User: What surface does this antibody Fv cover on its target, a DNA-packaging protein from Bacillus?

Target: MKISLDEAKQYLRIDGSEDDDILTSFIVAAEEYLKDAGVTNTQAERYKIAVMILVTEWYENRGVSRVSDKASYSLQSLILQLR

Starting design: VH: QVQLVQSGAEVKKPGASVKVSCKAFGYNFTAYLMHWVRQAPGQGLEWVGFIALYMGVARYAQKFQGRVTMTRDTSISTAYMELSRLRSDDTAVYYCARPSFYSSRGIGSWGQGTMVTVSS VL: DIQMTQSPSSVSASVGDRVTIACQASQYIGDYLNWYQQRPGKAPQLLIYKATSLQSGVPSRFSGSGSGTDFTLTINSLQPEDFATYYCQQLDPYSGTFGGGTKLEIK

In silico complex, binder last:
């Protein structure tokens, strides 16, 4: 299930468009990350949650591709569910 | 002012590869996507893909999957598109292009184009 | 990939006419739809983004309408400089498919 740019902006409470391309960068990167981690179930709503965990971490920390320890536990659980 | 300057025309034989460069001026290079679009002589526009420059990740049209690679060098504000296993129907003008300042959803700034001719 | 079907492939019209160009997506794309004008020998120029929003500097005789799968570009009071080829494009974080183009010929 694809996440739209508008959905991502609503999730992050972003009103403007100045970061739209950076957000697209994070969405693309998040989906590649999940694919490389073995995620195959992309049609579940939980897939969108997993994408947004990554996008939120990267957006709030701009230029850092690390995932915080708290986000890592939640993401790891979702990855296992989505395999 | 936004300016995209592409590398010069290329003549290639079938089976070769071509790498087209696109140097950006006048804006924050990594804040925007870079699209690649081609147009064969007398034909319509064909989207090749984009590179999301901030993370260095790309998406390609299915037709080009496995033959195209998009990269960038952020230190010189330059994007690249490499197309391999060329064939005569790859003959086209290749444009780099970035989204408009006023809408990330529309492509507003285009390079001058790079003619790639594939002939035996 | 999403397919974008543009019609008609060409149209002939007189100065002052109203011209309508259609674009249909193979699946729901919301308002992720752009329109471009391309004059011979030139790079394309953005006319309309987000289905209905006029790009800065584009004359108000151009308008876009539609959402979902069916979209229309309208040129009111056609001018001689509007002789060009027009393209729709679906563009989102996943793809950027162009329609086949519509060549507008001015009588």
């Amino acid at each position: 299930m694809k996440i739209s740019l508008d959905e991502a902006k609503q999730y992050l409470r972003i009103d403007g468009s100045e970061d739209d391309d950076i957000l697209t960068s994070f969405i693309v990167a998040a989906e590649e990350y999940l694919k490389d981690a073995g995620v195959t179930n992309t049609q579940a709503e939980r897939y969108k949650i997993a994408v947004m965990i990554l996008v939120t971490e990267w957006y709030e920390n701009r230029g850092v591709s690390r995932v915080s320890d708290k986000a890592s536990y939640s993401l790891q659980s979702l990855i296992l569910q989505l395999r | 002012q936004v300016q995209l300057v592409q590398s010069g025309a290329e003549v290639k034989k079938p089976g070769a590869s071509v790498k087209v460069s696109c140097k950006a001026f006048g804006y924050n290079f990594t804040a925007y996507l870079m699209h690649w679009v081609r147009q064969a002589p007398g034909q319509g526009l064909e989207w090749v893909g984009f590179i999301a420059l901030y993370m260095g990740v790309a998406r390609y049209a299915q037709k080009f999957q496995g033959r195209v690679t998009m990269t960038r060098d952020t230190s010189i504000s330059t994007a690249y598109m490499e197309l391999s296993r060329l064939r005569s129907d790859d003959t086209a003008v290749y444009y780099c292009a970035r989204p408009s300042f006023y809408s990330s959803r529309g492509i507003g700034s285009w390079g001058q184009g790079t003619m790639v001719t594939v002939s035996s | 990939d999403i397919q974008m079907t543009q019609s008609p492939s060409s149209v002939s019209a007189s100065v002052g006419d109203r011209v309508t160009i259609a674009c249909q997506a193979s699946q729901y794309i919301g308002d992720y739809l752009n329109w471009y004008q391309q004059r011979p020998g030139k790079a394309p120029q953005l006319l309309i983004y987000k289905a209905t929003s006029l790009q800065s500097g584009v004359p108000s005789r151009f308008s876009g309408s539609g959402s979902g799968t069916d979209f229309t570009l309208t040129i009111n009071s056609l001018q001689p400089e509007d002789f060009a080829t027009y393209y729709c494009q679906q563009l989102d974080p996943y793809s950027g498919t162009f329609g086949g183009g519509t060549k507008l010929e001015i009588k």

Model: It covers a helix bearing both hydrophobic and acidic side chains, along with the neighbouring N-terminal stretch. Every structure and shift in binding here is predicted, not measured. H: and L: mark the binder's heavy and light chains, target residues have no prefix, and numbering is sequential along each chain.

User: What is the expected outcome of changing L:tyrosine 94 to glutamine?

Model: L:Tyr94 lies against Lys2, Ile3 and Glu31 and hydrogen-bonds to the Ile3 backbone. Predicted binding is greatly impaired relative to the start. The mutant has no reliable pose, but glutamine probably cannot replace the ring's broad packing surface.

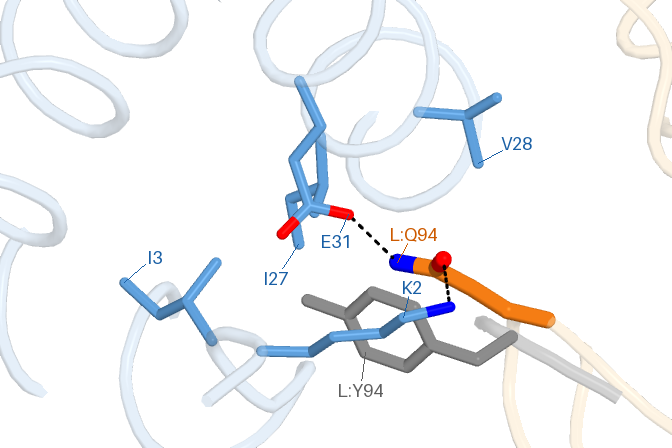
L:Tyrosine 94 (gray, old) to glutamine (orange, new), with target Lys2, Ile3 and Glu31 in blue. Here and below, any dashes link polar atoms that lie close in one sampled model; the text goes by what most predictions agree on, which may be fewer bonds.

User: Is H:phenylalanine 50 to leucine an improvement?

Model: H:Phe50 rests on Thr24 and Val28. The prediction is a large step backward. The new contacts are uncertain, though leucine may be too small to span both residues.

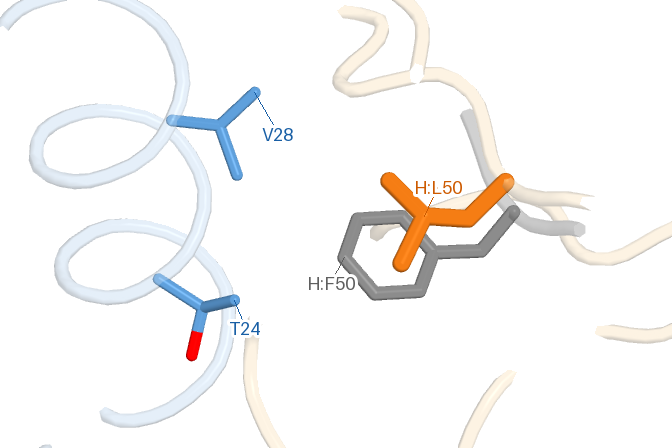
H:Phenylalanine 50 to leucine, beside Thr24 and Val28.

User: How does binding shift, if at all, with H:tyrosine 54 to isoleucine?

Model: H:Tyr54 touches Ile22 and Phe26 and hydrogen-bonds to the Gly63 backbone. Predicted binding shifts downward. No dependable structure emerges, but hydrophobicity alone seems a poor substitute for this aromatic side chain.

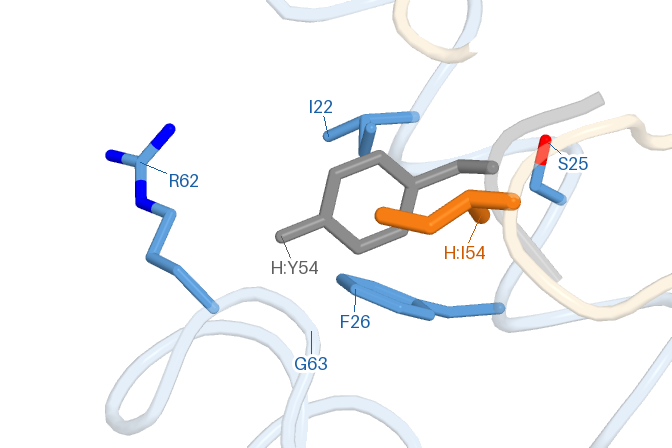
H:Tyrosine 54 to isoleucine, near Ile22, Phe26 and Gly63.

User: Would H:leucine 33 to tyrosine, with L:tyrosine 94 to phenylalanine, disrupt binding?

Model: H:Leu33 sits against Asp21 and Thr24, its backbone hydrogen-bonding to Asp21, while L:Tyr94 bonds to the Ile3 backbone. Modelled binding is severely disrupted, and the pose is unclear. Crowding at H:33 or the missing hydroxyl at L:94 could be responsible.

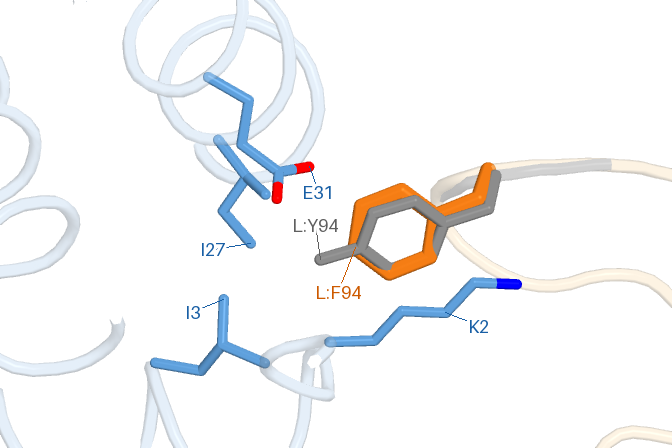
L:Tyrosine 94 to phenylalanine, overlaid on the earlier pose beside Lys2, Ile3 and Glu31.

User: Predict the consequence of H:tyrosine 54 to serine for target engagement.

Model: This again replaces the ring lying on Ile22 and Phe26. Engagement is expected to weaken. The mutant cannot be placed reliably, but a hydroxyl on so short a side chain presumably reaches little of that surface.

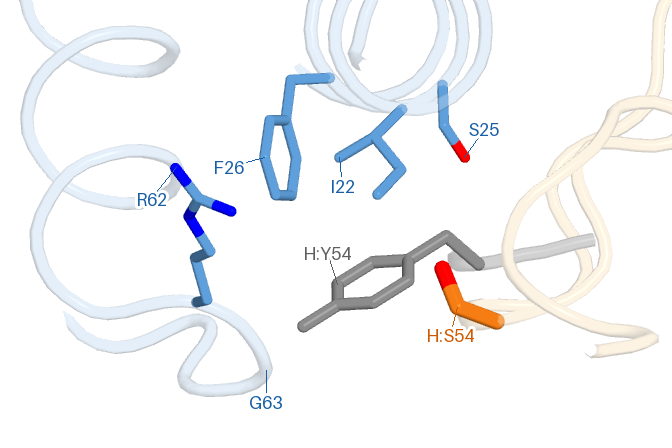
H:Tyrosine 54 to serine, overlaid on the earlier pose near Ile22, Phe26 and Gly63.

User: If we change H:alanine 58 to serine and H:phenylalanine 101 to tyrosine, do we lose affinity?

Model: H:Ala58 grazes Val28, and H:Phe101 has no lasting target contact. We gain predicted affinity, and both changes carry forward. H:Ser58 brushes Val28 and Glu32, while H:Tyr101 still makes no steady contact. Each adds a hydroxyl, but the contacts do not explain the gain, and neither change can be credited alone.

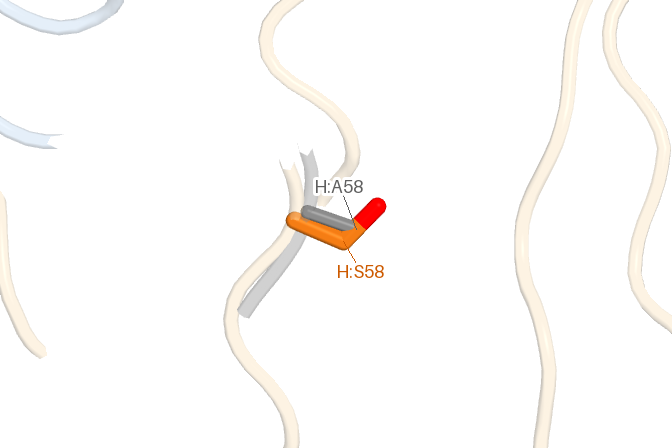
H:Alanine 58 to serine, with no target residue near enough to show.

User: What is the expected outcome of H:valine 57 to isoleucine plus H:serine 104 to lysine?

Model: H:Val57 meets Val28, Ala29 and Glu32, and H:Ser104 meets Asp20. Predicted binding is greatly impaired relative to the best design so far, with no trustworthy pose. Lysine might seem suited to its acidic neighbours, but either larger side chain could lack room.

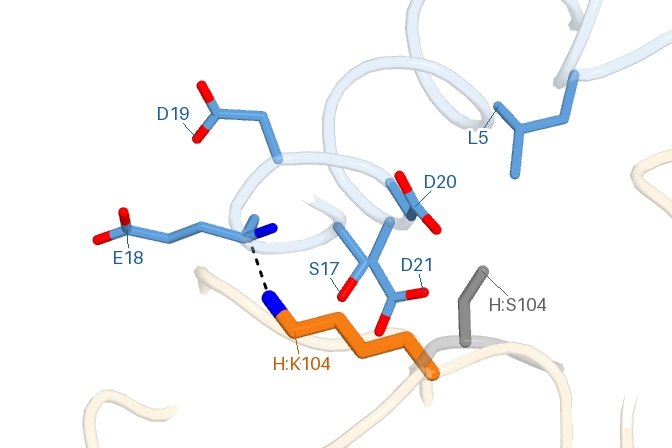
H:Serine 104 to lysine, near Glu18, Asp19, Asp20 and Asp21.

User: Is H:phenylalanine 50 to tryptophan an improvement?

Model: H:Phe50 still covers Thr24 and Val28. The computed result is a large step backward, leaving the contacts unresolved. Since smaller leucine also fares badly, this site probably needs phenylalanine's particular size and shape.

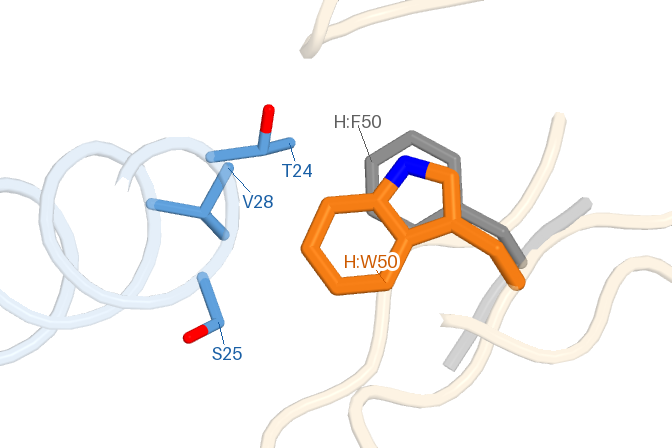
H:Phenylalanine 50 to tryptophan, beside Thr24, Ser25 and Val28.

User: How does binding shift with H:tyrosine 54 to glutamate and L:tyrosine 94 to leucine?

Model: H:Tyr54 now leans on Phe26, while L:Tyr94 touches Lys2 and hydrogen-bonds to Glu31 and the Ile3 backbone. Predicted binding shifts sharply downward. The geometry is uncertain, but leucine's side chain cannot form those bonds, and glutamate brings charge to a hydrophobic patch. Either could matter.

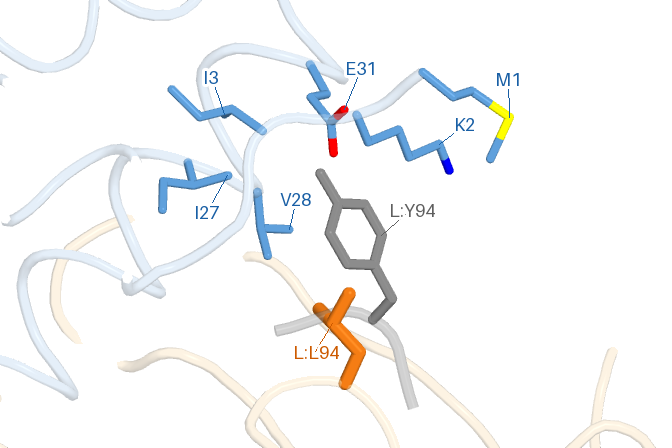
L:Tyrosine 94 to leucine, near Lys2, Ile3 and Glu31.

User: Would H:arginine 59 to serine disrupt binding?

Model: H:Arg59 lies across Val28 and forms a salt bridge with Glu31. Modelled binding is badly disrupted, and no convincing pose remains. Short, neutral serine probably gives up both the packing and the charge pairing.

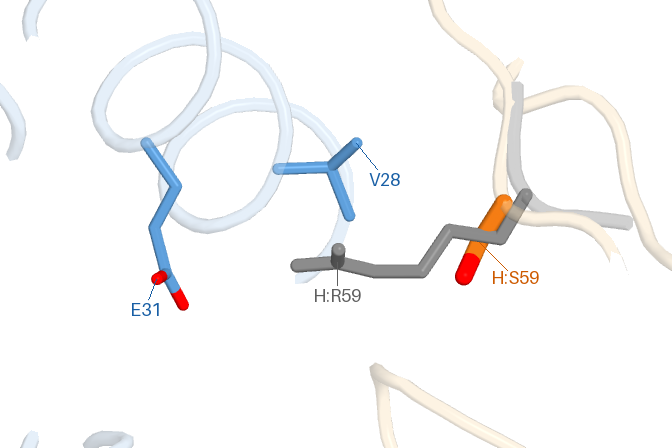
H:Arginine 59 to serine, beside Val28 and Glu31.

User: Predict the consequence of H:leucine 33 to isoleucine with H:tyrosine 54 to phenylalanine.

Model: H:Leu33 contacts Asp21 and Thr24, and H:Tyr54 contacts Phe26. Engagement is expected to be far weaker, although both changes are conservative. Without a reliable structure, branching nearer the backbone at H:33 and losing the hydroxyl at H:54 both remain possible causes.

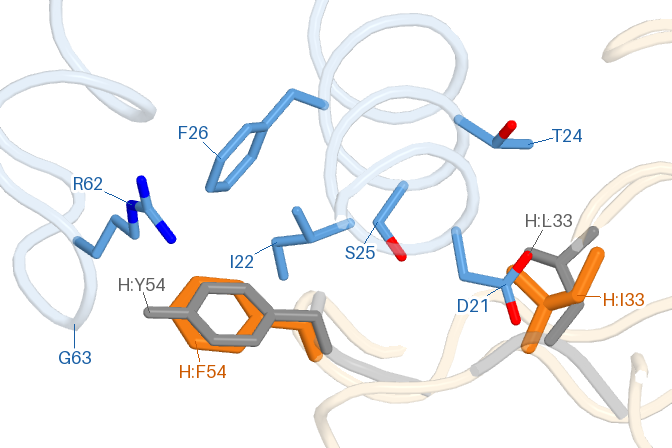
H:Leucine 33 to isoleucine and H:tyrosine 54 to phenylalanine, with Asp21, Thr24 and Phe26.

User: If we change H:arginine 59 to tyrosine, do we lose affinity?

Model: The arginine covers Val28 and pairs with Glu31. Predicted affinity falls steeply, and the new contacts cannot be assigned. With both small and bulky neutral replacements faring badly, a positive charge on a long side chain seems important.

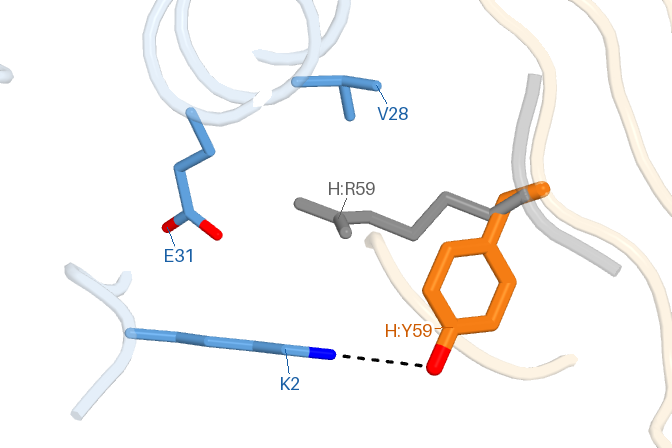
H:Arginine 59 to tyrosine, near Lys2, Val28 and Glu31.

User: What is the expected outcome of L:glycine 30 to serine?

Model: L:Gly30 has no persistent contact with the target. Predicted binding improves, making this the best design so far. L:Ser30 makes no steady contact either, but nearby L:Tyr32 gains a hydrogen bond to Asp6 and loses one to the Leu5 backbone. Replacing flexible glycine may act indirectly by settling the loop.

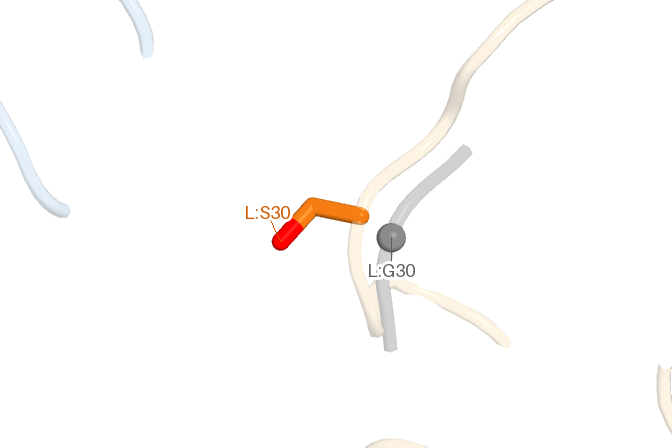
L:Glycine 30 to serine, with no target residue close enough to draw.

User: Is H:methionine 55 to threonine an improvement?

Model: H:Met55 nestles among Ser25, Phe26 and Ala29, its backbone hydrogen-bonding to Ser25. The prediction is a large step backward, with no clear pose. Short, branched threonine probably cannot follow this surface as flexible methionine does.

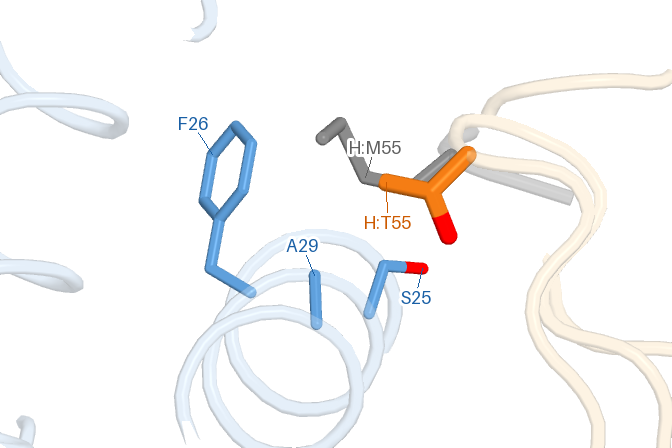
H:Methionine 55 to threonine, beside Ser25, Phe26 and Ala29.

User: How does binding shift with L:proline 93 to valine?

Model: L:Pro93 touches Leu5 and Thr24. Predicted binding shifts upward, and the change is kept. L:Val93 retains Thr24 and trades Leu5 for Ile27. Its hydrophobic branches may fit the helix better, though freeing the backbone from proline's ring could also help.

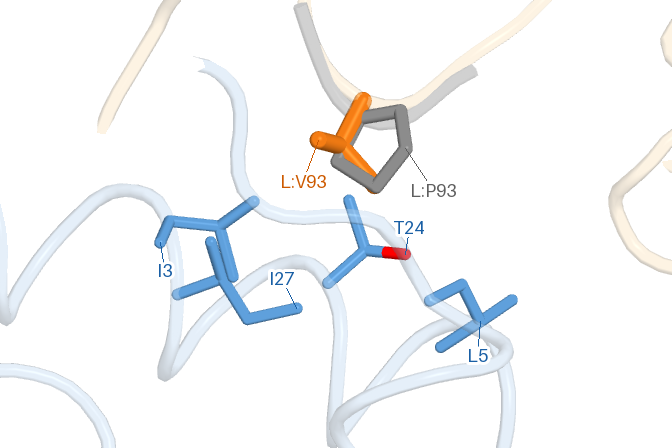
L:Proline 93 to valine, near Leu5, Thr24 and Ile27.

User: Would H:alanine 31 to aspartate disrupt binding?

Model: H:Ala31 only skims Asp21 and Ile22. Modelled binding looks about the same, so alanine stays. H:Asp31 rests against Ile22, and its charge may be tolerated because water can reach this edge of the interface.

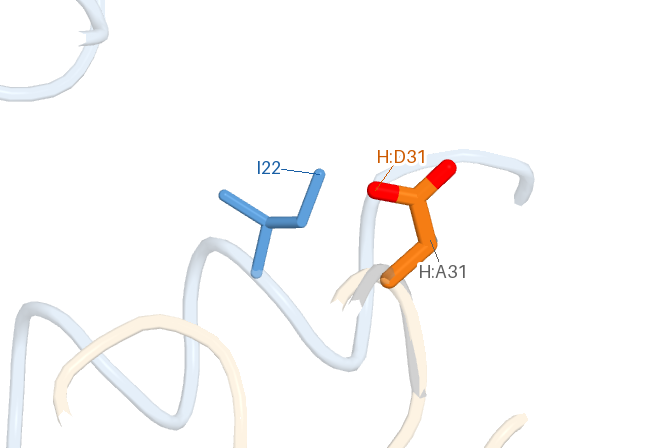
H:Alanine 31 to aspartate, beside Ile22.

User: Which design is best overall, and what does this target want from a binder?

Model: The best combines H:alanine 58 to serine, H:phenylalanine 101 to tyrosine, L:glycine 30 to serine and L:proline 93 to valine. Its predicted binding is far better than the start's, with moderate confidence in the modelled interface.

Final design: VH: QVQLVQSGAEVKKPGASVKVSCKAFGYNFTAYLMHWVRQAPGQGLEWVGFIALYMGVSRYAQKFQGRVTMTRDTSISTAYMELSRLRSDDTAVYYCARPSYYSSRGIGSWGQGTMVTVSS VL: DIQMTQSPSSVSASVGDRVTIACQASQYISDYLNWYQQRPGKAPQLLIYKATSLQSGVPSRFSGSGSGTDFTLTINSLQPEDFATYYCQQLDVYSGTFGGGTKLEIK

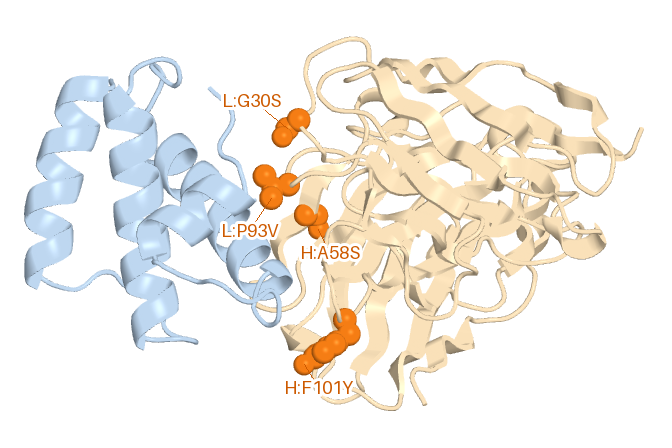
The whole final complex, with the target pale blue, the binder pale orange and side chains that differ from the start as orange spheres.

The predictions favor closely fitted packing along the helix: phenylalanine at H:50 over Thr24 and Val28, tyrosine at H:54 and flexible methionine at H:55 around Phe26, and valine at L:93 against Ile27. They also favor arginine at H:59 for its salt bridge to Glu31, and tyrosine at L:94, which hydrogen-bonds to Glu31 and the Ile3 backbone.

Outside the main contacts, they favor L:Ser30 and the pair H:Ser58 and H:Tyr101. They support keeping H:Leu33, H:Val57 and H:Ser104, though that evidence comes only from paired changes. They argue against resizing H:Phe50, shortening H:Met55, neutralizing H:Arg59 or removing the rings at H:54 and L:94.